# Minibinder design against a bacterial cupin type-2 domain-containing protein

Target sequence: MKPIQTAVIALSLVFSCVWADIQSPDSVEAEVVLQTTTSWDGTTLPEYPKGQPEVTILKITVPKGVQLPMHQHPVINAGIVLKGEITVTKQDEEKIVLKAGDAIAEVVDQWHFGANTGDEPTEILVFYAGVKDKPITVK

Starting minibinder sequence: MDVDDMTLEEVGDMLIFLMEKAGGNYDSEEDRERYEQYQRYVREYIRRLSQRERRRRRSSSGRHRRAQ

Structure prediction before any mutation:
């Protein structure tokens, strides 16, 4: 048996096992997780501001029972829950419950708060489409 | 001050302050000192949370509760 053939066989077996366990797709797939012109409350998103763009991604861990108090974002932002659960409530009491895998466009220039209403720590990634020298969170 | 002495409201206030000042966007020495202090508190809290998770896994053999 030639060394080259042995190496190819071993590599193929490893990939086959990994492929079977993961159930990889047969082709490239793109799934839309979020595509919207409105925030989760149905409000039309604002136009992109002028100025030097500054993108920020925050990974936020919210402990069980913790509330992120009333605040607002002056820039378009979108979030996805990686783990746990969070409830977002607007000043007018309209709310949405988000669980792992859920994504939203957050309200812009509206007072709201988030609370971990689940039974474990919640992890969220939040993407801010901001402008250099403009805050992403105001309280 | 010990992180264990913080109320849930105080933790939430701390997290919002960190979100507001993220990336070192603070305007005064007082805010810089508070930001660094709060970062230490968050690191300690996460460390303790990780420690509690390890103890919970050992006692429950990795079983998840269905309390929600």
């Amino acid at each position: 048996m030639k060394p080259i053939q042995t190496a190819v066989i071993a590599l193929s077996l490893v990939f086959s096992c990994v492929w079977a366990d993961i159930q990889s797709p047969d082709s490239v797939e793109a799934e839309v997780v979020l595509q919207t012109t409105t925030s989760w409350d149905g409000t039309t998103l604002p136009e992109y501001p002028k100025g030097q763009p500054e993108v920020t991604i925050l990974k936020i861990t919210v402990p069980k029972g913790v509330q992120l108090p009333m605040h607002q974002h002056p820039v378009i932002n979108a979030g996805i829950v990686l783990k746990g659960e969070i409830t977002v409530t607007k000043q007018d009491e309209e709310k949405i419950v988000l669980k792992a895998g859920d994504a939203i466009a957050e309200v812009v220039d509206q007072w709201h708060f988030g609370a971990n209403t689940g039974d474990e720590p919640t992890e969220i990634l939040v993407f801010y489409a901001g402008v250099k020298d403009k805050p992403i969170t105001v309280k | 001050m010990d992180v264990d002495d913080m109320t849930l409201e105080e933790v939430g206030d701390m997290l919002i302050f960190l979100m507001e000042k993220a990336g070192g966007n603070y305007d005064s020495e007082e805010d810089r000192e508070r930001y660094e202090q709060y970062q230490r508190y968050v690191r300690e809290y996460i460390r303790r949370l990780s420690q509690r998770e390890r103890r919970r896994r050992r006692s429950s053999s990795g079983r998840h509760r269905r309390a929600q």

All structures and binding effects here were computed, and only experiments could confirm them.

1. D13N/I16V was predicted to be strongly deleterious. In the first helix of the starting design, which served as the initial template, I16 rested against target L68, P69, H71 and K139, while D13 only grazed target P69. The mutant could not be placed reliably. Valine may have been too short to span this patch, although the loss of charge at position 13 could also have mattered.

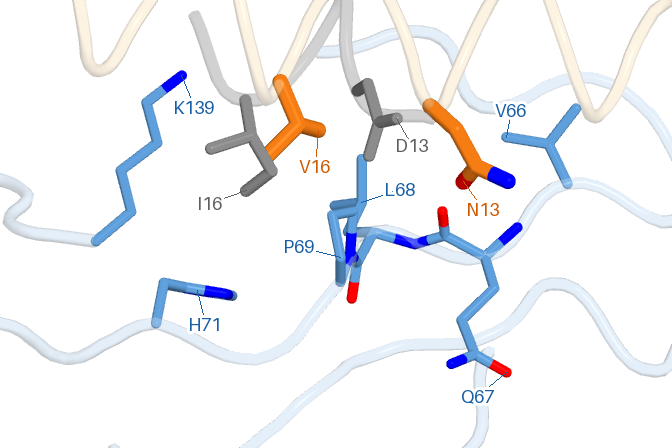
D13N/I16V overlaid on the template's pose, with old side chains in gray, new ones in orange and target residues, including L68, P69, H71 and K139, in blue. In every panel, a dashed line is a polar contact in that particular model; the description keeps to bonds found in a majority of the models.

2. L15S/Y45T ranked far lower than the template. Binder L15 had lain against target L68, and Y45, in the second helix, against target P63. Both were exchanged for small hydroxyl-bearing residues, and no dependable binding geometry remained. Lost nonpolar surface was a likely cause, though neither substitution was tested alone.

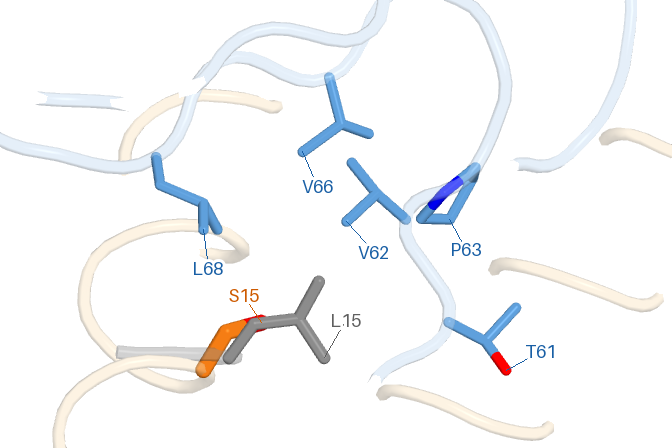
L15S with target V62, P63, V66 and L68.

3. D13F/E20K had much lower predicted affinity. Binder E20 had contacted target K139, so a lysine there would have brought two positive charges together. Phenylalanine also added bulk near target P69, where D13 made only marginal contact. Either could explain why the modelled complex became uncertain.

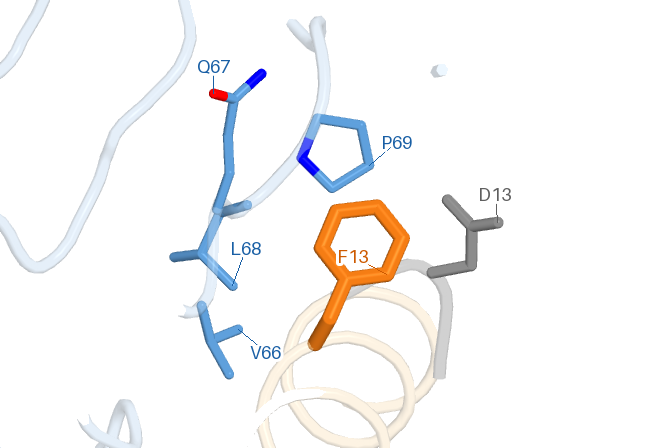
D13F overlaid on the template's pose near target L68 and P69.

4. I16E/A67N was predicted to be highly deleterious. Binder A67, in the C-terminal tail, had no persistent contact with the target, which made position 16 the stronger suspect. A carboxylate would be costly to bury against target L68 and P69, even with target K139 nearby. No convincing complex was obtained.

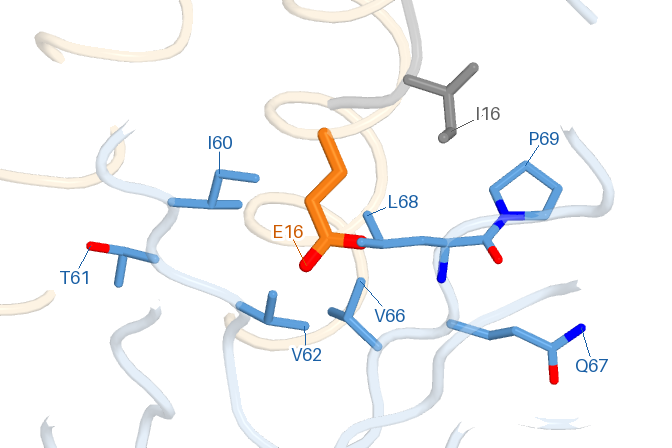
I16E overlaid on the template's pose beside target L68 and P69.

5. S50E/E53D also ranked far lower. Neither of these second-helix residues had touched the target consistently, yet the mutant's placement became unreliable. The contacts did not explain this result.

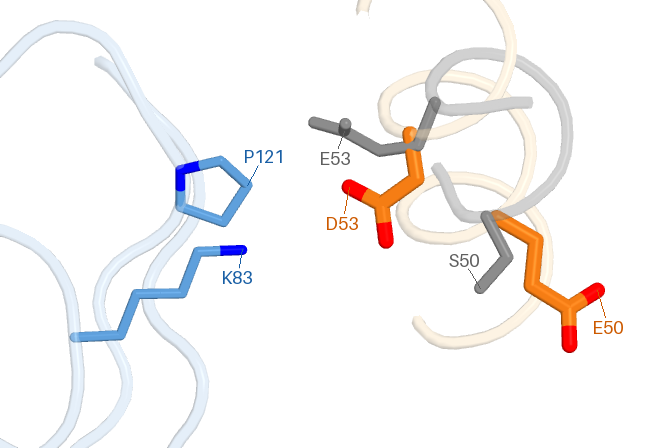
S50E/E53D overlaid on the template's pose with target K83 and P121.

6. With V11A/F17H, predicted affinity fell sharply. Binder V11 had nestled against target P63 and V66, whereas F17 only brushed target K139. The mutant had no well-defined docking position. Alanine probably covered too little of the nonpolar target loop, but a contribution from F17H could not be excluded.

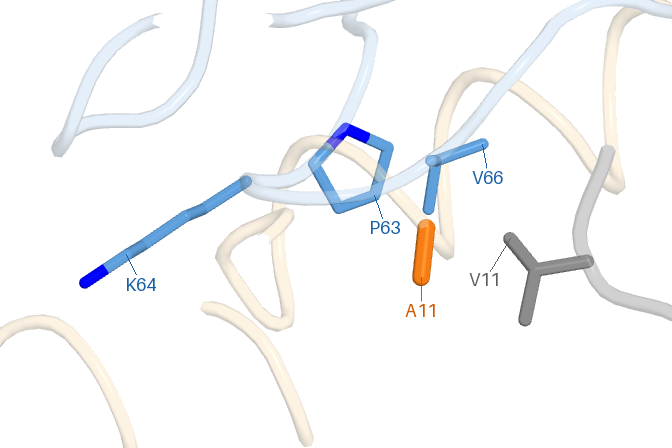
V11A overlaid on the template's pose by target P63, K64 and V66.

7. L8N was predicted to be strongly deleterious. Binder L8, early in the first helix, had leaned on target G65, and with asparagine the complex could not be modelled with confidence. This template may have depended on the leucine's packing, with nothing to compensate for a smaller, polar side chain.

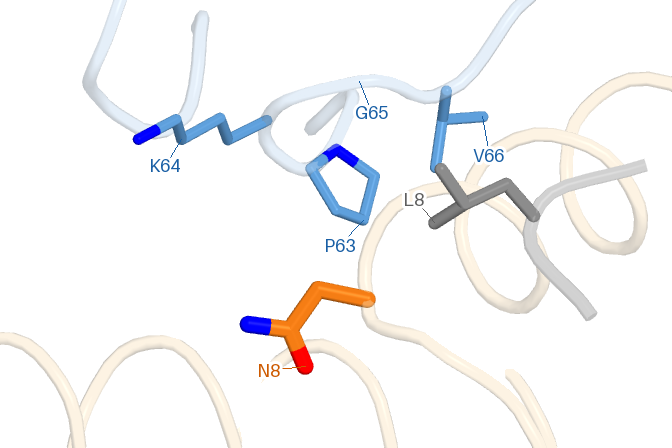
L8N overlaid on the template's pose at target P63, K64, G65 and V66.

8. I16L ranked higher and became the template. Leucine kept the contacts with target P69, H71 and K139 but gave up the one with target L68, so the gain did not come from touching more residues. Leucine matches isoleucine in size but branches farther from the backbone, which may have suited both the helix and the shape of this patch.

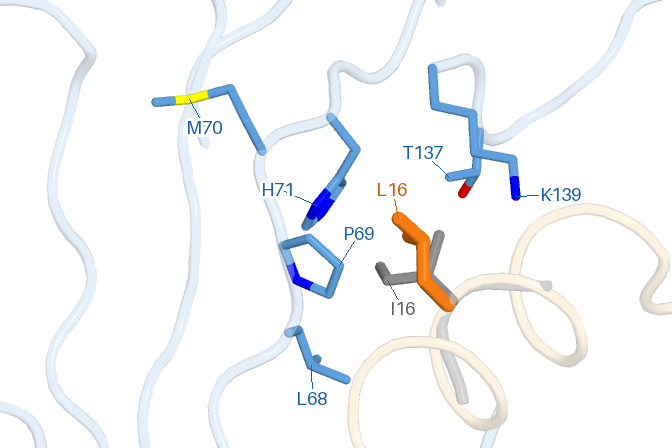
I16L with target L68, P69, H71 and K139.

9. L16T lowered predicted affinity greatly. The leucine's contacts with target P69, H71 and K139 gave way to an uncertain binding mode. Threonine is shorter, more polar and less favorable in helices. Together with the valine and glutamate mutants, this suggested that binder position 16 needed a hydrophobic side chain with enough reach.

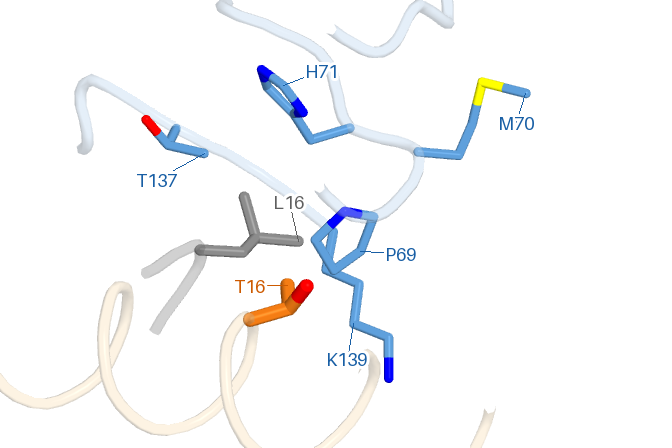
L16T with target P69, H71 and K139.

10. E53D was predicted to be neutral, and the template was retained. Neither acid made lasting contact with the target from this second-helix position. That pointed to S50E, or the combination, as the problem in mutant 5, although the template had since changed.

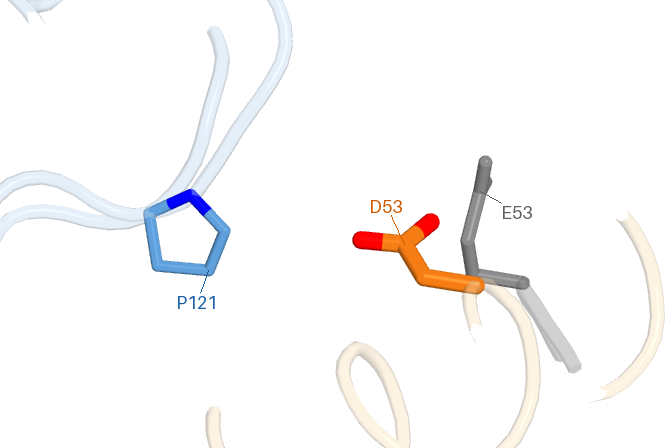
E53D with target P121.

11. G12W/D13L ranked much lower. Binder G12 had sat in light contact with target V66, Q67, L68 and P69, where tryptophan probably had no room. D13L also removed the acid near target P69, so crowding was not the only possible reason that the mutant lacked a credible pose.

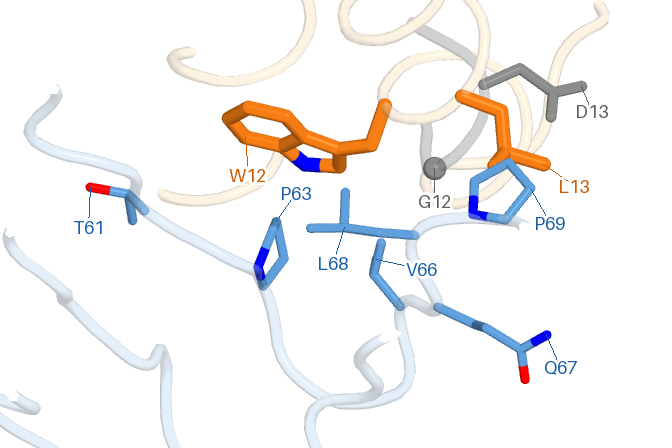
G12W/D13L overlaid on the template's pose against target V66, Q67, L68 and P69.

12. L8F/E20K was predicted to be very deleterious. In this template, binder E20 formed a salt bridge with target K139, which lysine would have turned into a repulsion. Phenylalanine may also have fitted poorly where L8 met target G65. The mutant could not be docked reliably, and the two effects were not separable.

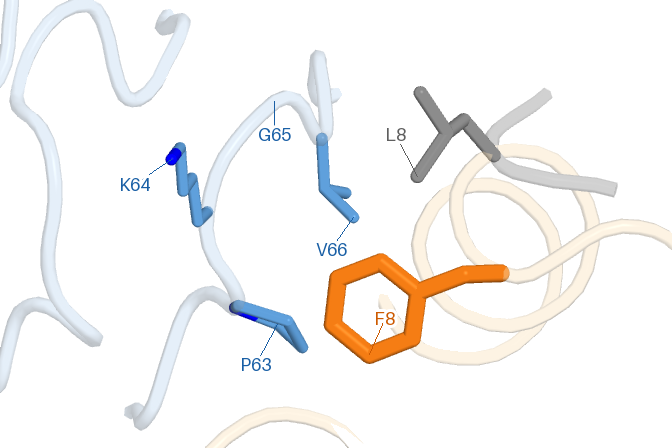
L8F overlaid on the template's pose near target K64, G65 and V66.

13. Predicted affinity was far lower for M19E/E20R. Binder M19 had covered a hydrophobic patch of target L58, I60 and L68, an unfavorable setting for glutamate. Arginine at position 20 again put a positive charge in place of the partner of target K139. Either change could have accounted for the poorly defined complex.

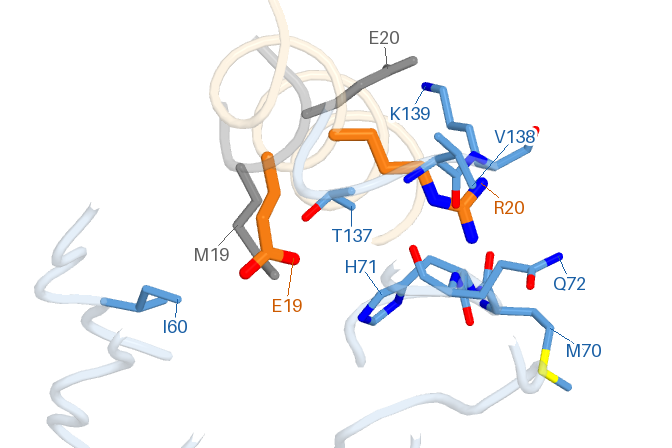
M19E/E20R overlaid on the template's pose with target I60, H71 and K139.

14. N25R/E53D was predicted to be beneficial, and both substitutions entered the template. Binder N25, in the loop after the first helix, had made no regular contact, but the long, positive arginine reached target E54 and formed a salt bridge. Binder D53 still had no steady partner. Since E53D alone had been neutral on the same template, N25R probably supplied the gain.

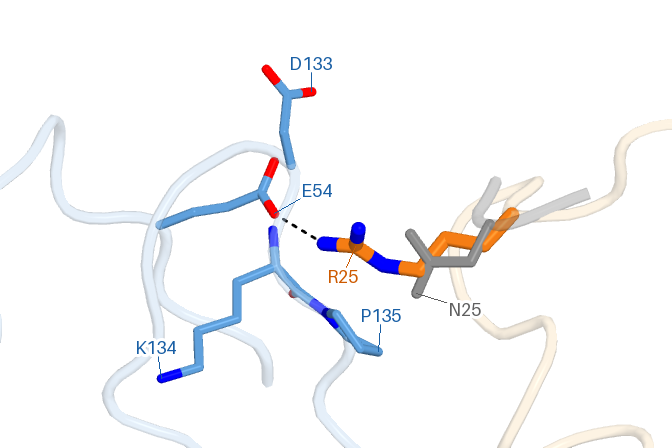
N25R with target E54, D133, K134 and P135.

15. L8N/L49Q ranked higher and was adopted as the template. Binder N8 kept the contact with target G65, hydrogen-bonded to its backbone and also touched target V66. In the second helix, L49 had lacked a stable contact, whereas Q49 lay against target K64 and hydrogen-bonded to its backbone. Amide side chains suit the exposed backbone of such a loop. L8N alone had ranked far lower in mutant 7, so its value apparently depended on Q49 or on the substitutions adopted in between. L49Q was not tested separately.

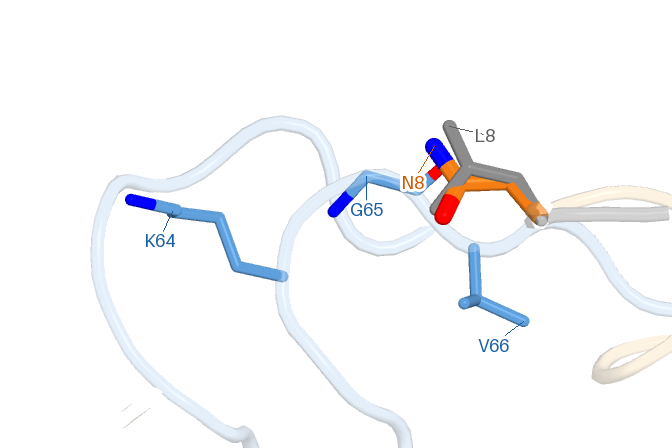
L8N with target K64, G65 and V66.

16. D13K was predicted to be strongly deleterious. Lysine grazed target P69 just as aspartate had, and the losses appeared elsewhere. Binder R25 lost the hydrogen bond to target T56 and the packing against target I136 that it made in the template, and binder Q49 lost its bond to the target K64 backbone. The charge reversal may have shifted how the binder sat, but the local contacts did not show how.

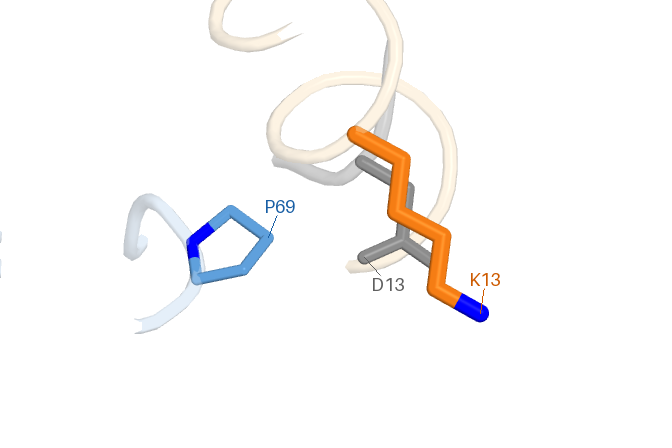
D13K with target P69.

17. A22M/R25K ranked far lower. Both positions lay in the binder's loop, where A22 fitted against target L58 and R25 engaged target E54, T56 and I136. No trustworthy pose emerged for the mutant. Methionine may have been too large, and lysine, although still positive, lacked arginine's broad hydrogen-bonding guanidinium group. Neither was tested alone.

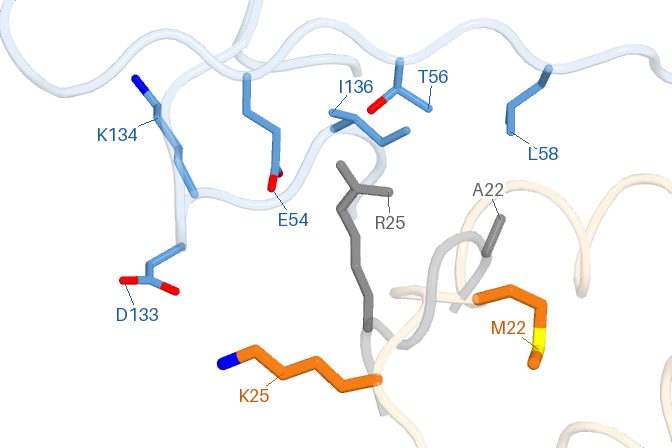
A22M/R25K overlaid on the template's pose with target E54, T56, L58 and I136.

The best design overall was mutant 15, which carried L8N/I16L/N25R/L49Q/E53D. It ranked far higher than the starting design, and its interface was predicted with confidence.

Final minibinder sequence: MDVDDMTNEEVGDMLLFLMEKAGGRYDSEEDRERYEQYQRYVREYIRRQSQRDRRRRRSSSGRHRRAQ

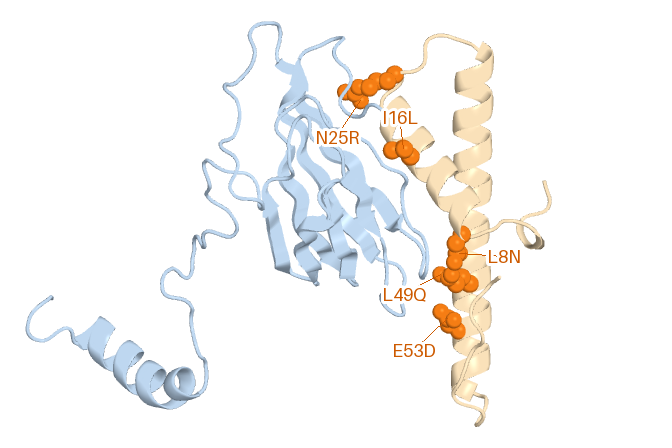
The final complex, with the target in pale blue, the binder in pale orange and side chains that differ from the start as orange spheres.

For this target, the predictions favored a hydrophobic face on the binder's first helix. In the final model, V11 met target P63 and V66, L15 met target V62 and L68, and M19 met target I60 and L68. At binder position 16, facing target P69, H71 and K139, leucine was preferred to isoleucine. Binder A22 added a small contact with target L58, while Y45 and I46 of the second helix rested on target P63.

Around this core, the predictions favored matched polar groups: binder E20 for target K139, binder R25 for target E54 and T56, and the combined amides of binder N8 and Q49 for the target backbone at G65 and K64. Binder D53 also formed a salt bridge with target K64 in the final model, though E53D alone had been neutral. Binder R56 lay close to the same lysine, a possible repulsion that was never tested.

The predictions disfavored shorter or polar residues at binder positions 11, 15, 16, 19 and 45, bulk at 12 and 22, a positive charge at 20 and lysine at 25, with the caveat that most of this evidence came from double mutants. They also favored keeping binder D13, since every mutant that replaced it ranked far lower despite its slight contact with the target.